# Interface edits in a nanobody against a bacterial Nudix hydrolase domain-containing protein

Target sequence: MLKYDKLIRPIAISIIRKNDSILVYERIDDISKEKFYRLVGGCIEFGELSRDALKREFQEELSLEIKNCKLLSTFESIFTFNTVKMHETVFLYASDFKDPNIYNKKNIEGLEGSRKFNAVWISVSDFLNEKYKIYPKEIVQYL

Starting nanobody (VHH): EVQLVESGGGLVQAGGSLRLSCVASGITISGILLAWYRQPPGNERDWVATINAYGIYYADSVKGRFTVSRDNAKNTLYLQMNSLEPEDTATYYCWDYKNKIWGQGTLVTVSS

The site lay on the target's C-terminal helical region, between Val124 and the final residue, Leu143. The nanobody met it with framework Trp47 and side chains from all three CDRs. Numbering is sequential along each chain, not by an antibody scheme.

All structures, and all verdicts on whether binding rose, fell or held, were computed rather than measured. Each variant edited the template, the best nanobody so far, and was compared with it.

## p.Tyr54Leu

The CDR2 edit p.Tyr54Leu was favored by the calculation. Tyrosine had rested against target Tyr142; leucine also reached Leu143, a plausible nonpolar pairing. Binder Gly31, Tyr37 and Asn52 gained hydrogen bonds to the target, while Lys100 lost its like-charge approach to target Lys137 and Tyr57 left target Val124. The benefit may therefore have come from a wider repositioning. This variant became the template.

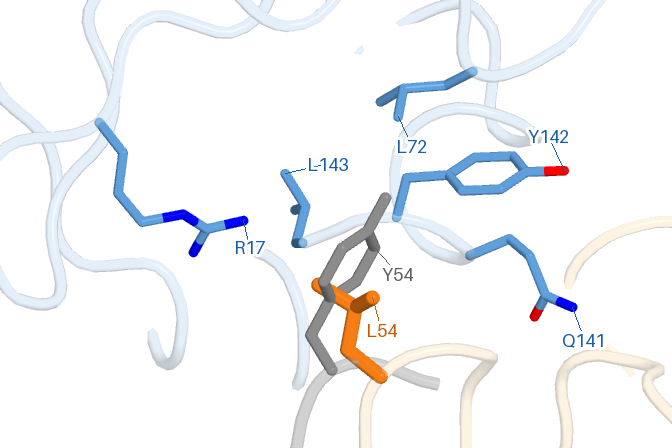
The p.Tyr54Leu edit near target Tyr142 and Leu143, with the old side chain gray, the new one orange and target residues blue. Dashes in these pictures mark polar contacts in a single prediction; the discussion ignores those that don't recur across predictions.

## p.Asn52Thr

With p.Asn52Thr in CDR2, predicted affinity increased. Asparagine had hydrogen-bonded to the target's Val140 backbone and touched Gln141. Threonine bonded to the Leu143 backbone instead and packed against Leu128 and Leu143, its hydroxyl and methyl apparently suiting this mixed surface. Three hydrogen bonds elsewhere disappeared, but binder Tyr57 gained contact with target Asp20 and Val124. The edit was carried forward.

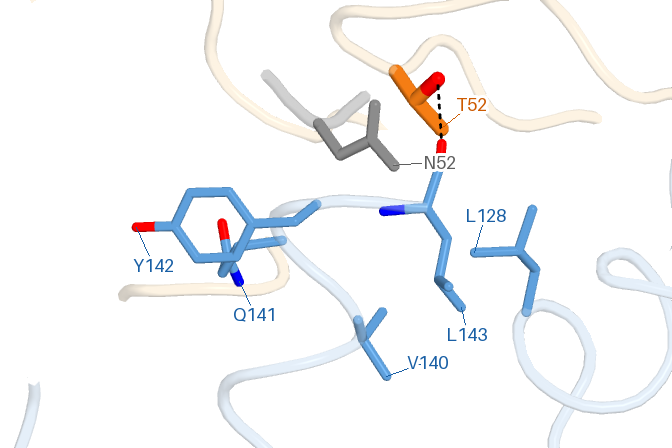
The p.Asn52Thr edit beside target Leu128, Val140, Gln141 and Leu143.

## p.Leu33Tyr and p.Thr50Ile

Combining p.Leu33Tyr in CDR1 with p.Thr50Ile in CDR2 was far inferior by the score, and no reliable binding mode emerged. Both original residues had touched target Leu128, with Leu33 also meeting Val140 and Gln141. Either larger replacement could have crowded that surface.

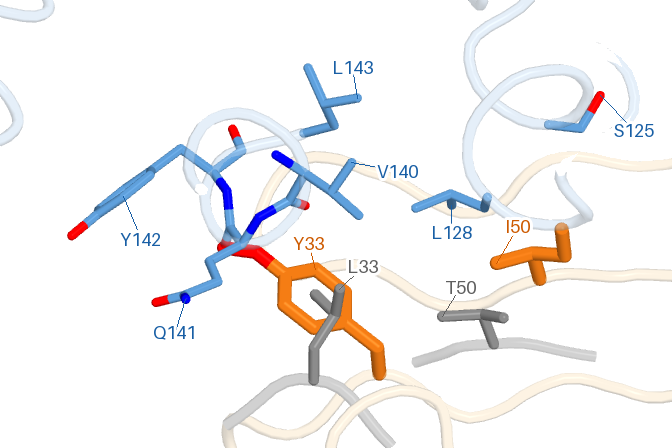
The p.Leu33Tyr and p.Thr50Ile edits near target Leu128, Val140 and Gln141.

## p.Thr52Gln, p.Leu54Glu and p.Tyr57Ala

The calculation strongly disfavored p.Thr52Gln with p.Leu54Glu and p.Tyr57Ala, leaving the nanobody's placement uncertain. These edits lengthened the residue bonded to target Leu143, put a charge at a marginal contact, and removed the ring covering target Asp20, Val124 and Leu128. Their effects could not be separated.

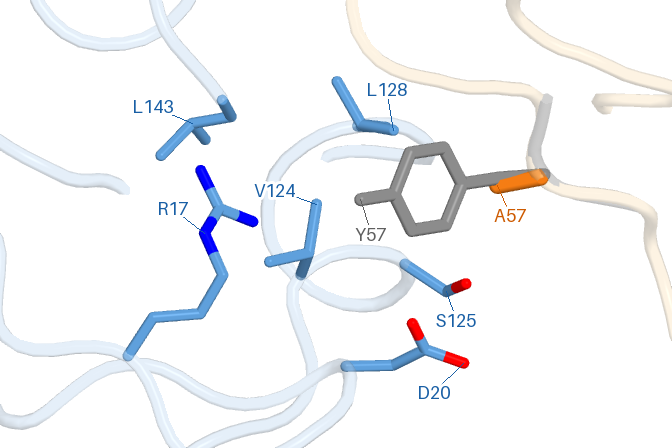
The p.Tyr57Ala edit, overlaid on the template's pose, near target Asp20, Val124 and Leu128.

## p.Thr50His

Alone, p.Thr50His sharply decreased predicted affinity and gave no dependable complex. Threonine had fitted against target Leu128. The failure of an imidazole ring there suggested little spare room.

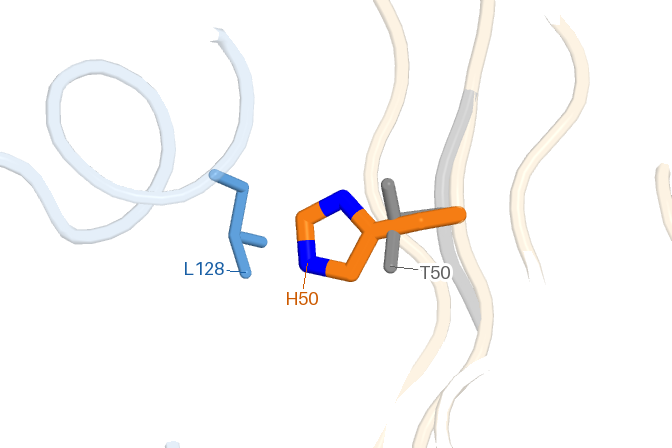
The p.Thr50His edit beside target Leu128, overlaid on the template's pose.

## p.Leu33Ile, p.Tyr57Met and p.Lys98Asn

The variant carrying p.Leu33Ile, p.Tyr57Met and p.Lys98Asn was much inferior by the score and could not be docked convincingly. Isoleucine moved the branch point of a residue facing target Val140 and Gln141, and methionine replaced a broad ring with a flexible chain. Lys98, in CDR3, had only grazed target Gln141, making it a less likely cause.

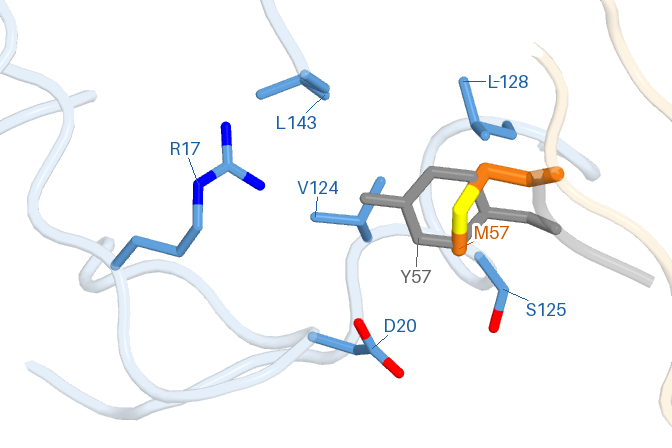
The p.Tyr57Met edit near target Asp20, Val124 and Leu128.

## p.Thr52Trp, p.Leu54Ile and p.Lys98Leu

Predicted affinity fell steeply with p.Thr52Trp, p.Leu54Ile and p.Lys98Leu, and the binding geometry was unresolved. Binder Leu54 and Lys98 had made only glancing contacts. Suspicion thus fell on the bulky tryptophan, placed where threonine had nestled against target Leu128 and Leu143, although it was not tested alone.

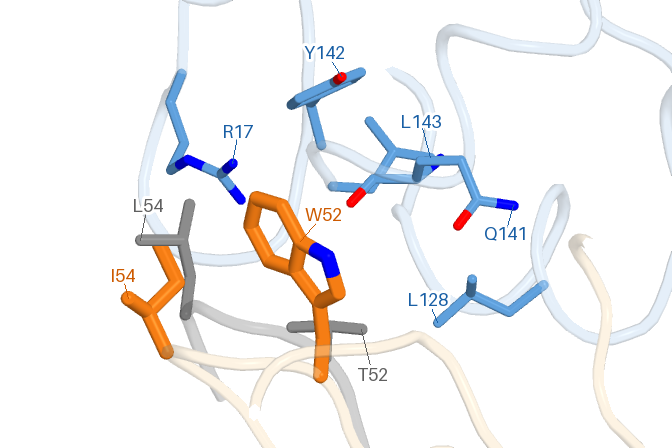
The p.Thr52Trp and p.Leu54Ile edits near target Leu128, Tyr142 and Leu143, overlaid on the template's pose.

## p.Thr50Ile, p.Thr52Glu and p.Lys98Pro

Together, p.Thr50Ile, p.Thr52Glu and p.Lys98Pro were heavily disfavored by the calculation, with no trustworthy pose. Both threonines contacting target Leu128 were gone. Glutamate could not donate a hydrogen bond to the target's Leu143 backbone, and proline may have distorted CDR3.

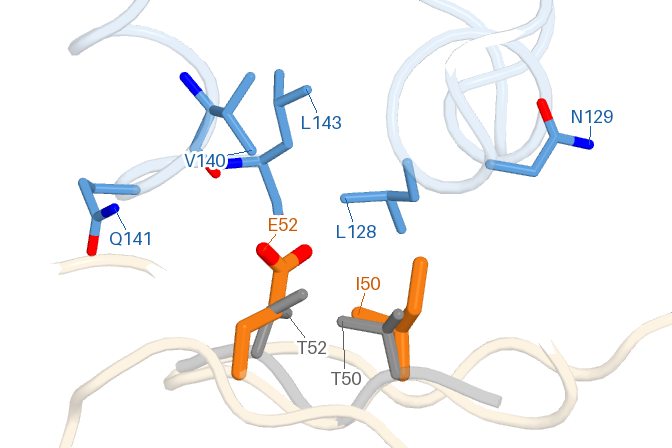
The p.Thr52Glu and p.Thr50Ile edits near target Leu128 and Leu143, overlaid on the template's pose.

## p.Thr50Leu and p.Tyr57Arg

Pairing p.Thr50Leu with p.Tyr57Arg greatly decreased predicted affinity and left no credible arrangement. Leucine added bulk beside target Leu128, while arginine put a charge where tyrosine had covered Val124 and Leu128. Either could have spoiled the nonpolar fit.

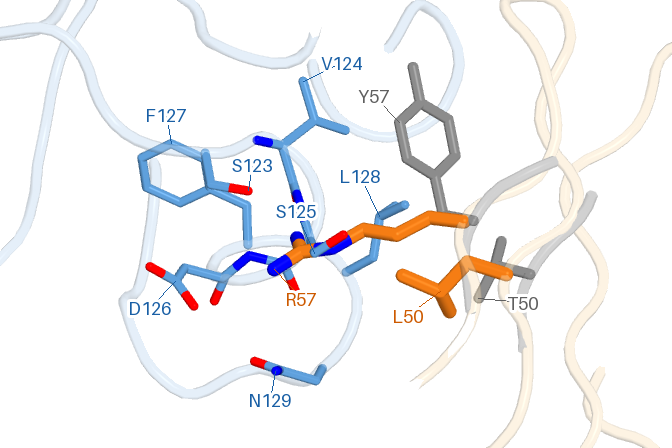
The p.Tyr57Arg and p.Thr50Leu edits near target Val124 and Leu128, overlaid on the template's pose.

## p.Leu54Tyr and p.Lys100Glu

The reversion p.Leu54Tyr, combined with p.Lys100Glu in CDR3, was superior by the score. Leucine had by then only brushed target Arg17, Tyr142 and Leu143, whereas tyrosine packed against Leu143. Binder Tyr97 gained a hydrogen bond to the target's Lys137 backbone. Neither residue at position 100 held a steady contact, though an acid might better suit the vicinity of that lysine. Neither edit could be credited alone, and both entered the template.

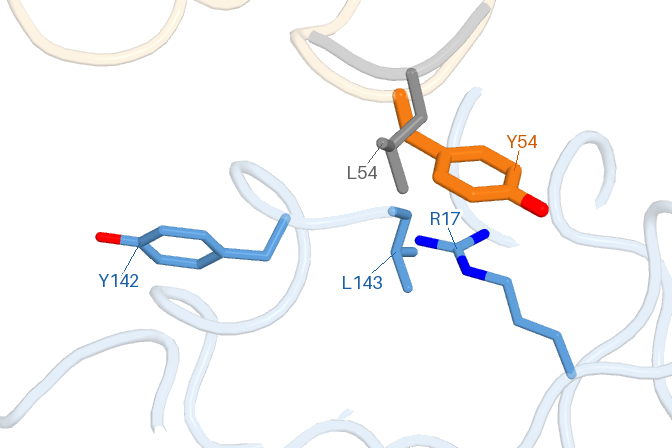
The p.Leu54Tyr edit beside target Arg17, Tyr142 and Leu143.

## p.Thr28Asp, p.Ile32Leu and p.Ile56Lys

With p.Thr28Asp, p.Ile32Leu and p.Ile56Lys, predicted affinity was essentially unchanged. None of the original residues had steadily contacted the target, and among their replacements only Leu32 grazed it, at Gln141. Binder Tyr57 lost its packing against target Leu143. The template was retained.

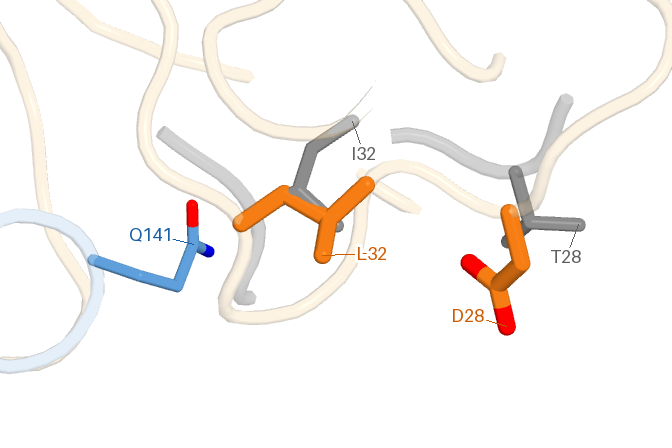
The p.Ile32Leu and p.Thr28Asp edits, shown with target Gln141.

## p.Tyr57Arg, p.Tyr97Glu and p.Lys98Glu

The combination of p.Tyr57Arg, p.Tyr97Glu and p.Lys98Glu was strongly disfavored by the calculation and yielded no reliable complex. Two interface rings became charged side chains: Tyr57 had covered target Val124, Leu128 and Leu143, and Tyr97 had covered Val140 and Gln141. Both had also bonded to the target backbone. These losses probably mattered more than the charge reversal at position 98.

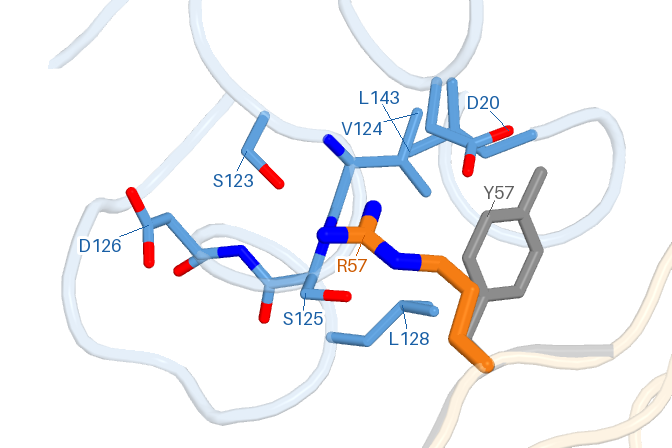
The p.Tyr57Arg edit near target Val124, Leu128 and Leu143, overlaid on the template's pose.

## p.Tyr97Phe

The single CDR3 edit p.Tyr97Phe was inferior by the score. Phenylalanine kept the packing against target Val140 and Gln141 and added Lys137, but the hydrogen bond to the Lys137 backbone vanished. New contact between binder Tyr54 and target Leu72 did not compensate, suggesting that the hydroxyl was useful.

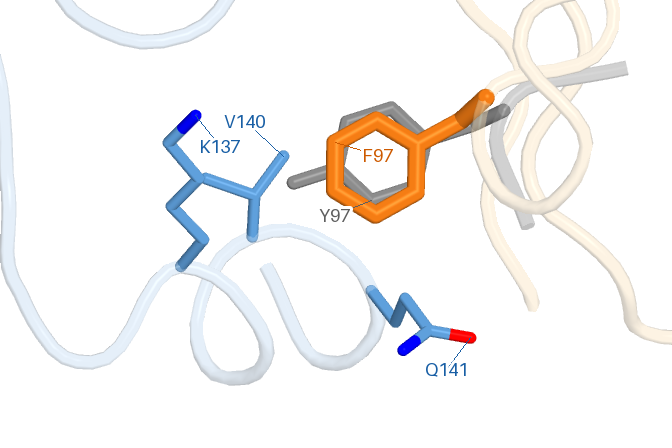
The p.Tyr97Phe edit beside target Lys137, Val140 and Gln141.

## p.Tyr57Gly

Predicted affinity decreased drastically with p.Tyr57Gly, and the nanobody had no well-defined placement. Glycine removed the side chain that had bonded to the target's Leu143 backbone and packed against Val124, Leu128 and Leu143. This isolated edit supported an anchoring role for Tyr57, though added backbone flexibility may also have contributed.

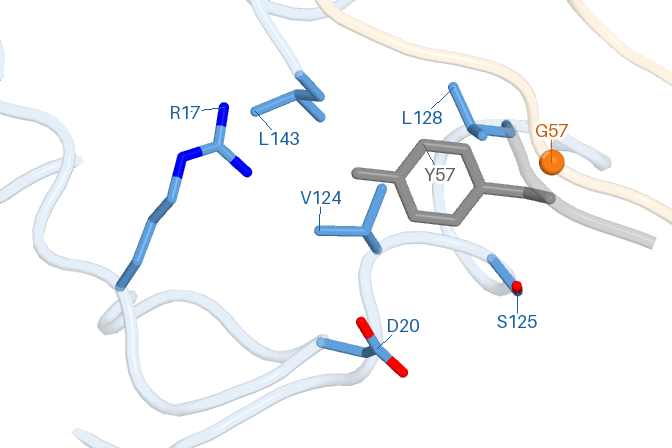
The p.Tyr57Gly edit near target Val124, Leu128 and Leu143.

## p.Thr28Asp, p.Leu33Ala and p.Ile56Lys

The variant with p.Thr28Asp, p.Leu33Ala and p.Ile56Lys was far superior by the score and became the template. Leucine had packed against target Val140 and Gln141; alanine kept the Gln141 contact and added a hydrogen bond to it through its own backbone. Binder Tyr97 switched its hydrogen bond from the target's Lys137 backbone to that of Leu128, and packed there too.

Asp28 and Lys56 made no steady contact and had earlier been neutral alongside p.Ile32Leu. Alanine was therefore the likeliest contributor, perhaps by permitting a closer approach, but it was never tested alone.

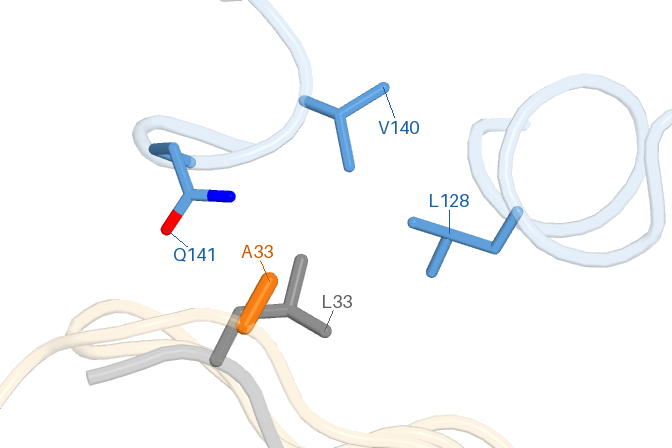
The p.Leu33Ala edit beside target Leu128, Val140 and Gln141.

## The resulting nanobody

Best design overall: EVQLVESGGGLVQAGGSLRLSCVASGIDISGIALAWYRQPPGNERDWVATITAYGKYYADSVKGRFTVSRDNAKNTLYLQMNSLEPEDTATYYCWDYKNEIWGQGTLVTVSS

It carried p.Thr28Asp, p.Leu33Ala, p.Asn52Thr, p.Ile56Lys and p.Lys100Glu, with Tyr54 restored. The calculation strongly favored it over the starting nanobody and modelled its interface confidently, including a salt bridge from binder Glu100 to target Lys137.

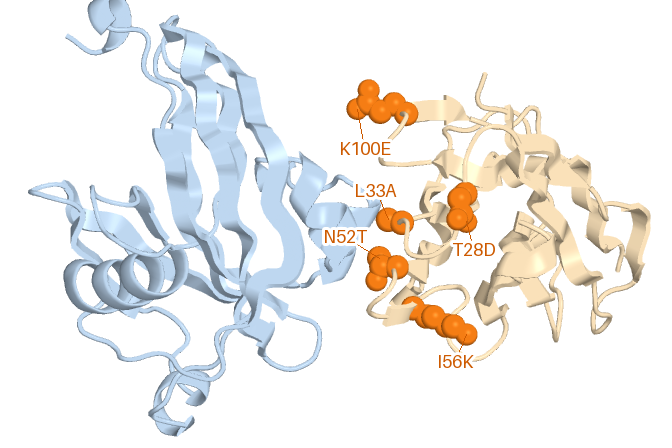
The final complex, with the target pale blue, the nanobody pale orange and side chains that differ from the start as orange spheres.

## What the predictions favored at this site

The predictions favored covering target Val124, Leu128, Val140 and Leu143 while hydrogen-bonding to the backbones of Leu128 and Leu143. Binder Tyr57 and Tyr97 each supplied both packing and a hydrogen bond, and unedited Trp47 lay across target Ser125, Leu128 and Asn129.

Among these rings, small side chains fared best: threonine at binder positions 50 and 52, and alanine at 33, facing target Gln141. Position 54 accepted tyrosine or leucine depending on context. Glutamate at 100 complemented target Lys137, although its individual benefit was not established, and positions 28 and 56 tolerated charge.

The clearest things to avoid were histidine at binder position 50, losing the side chain at 57 and removing the hydroxyl at 97. Other bulky residues at 33, 50 or 52, and charges at 52, 57 or 97, appeared only in disfavored combinations, so the case against each was weaker.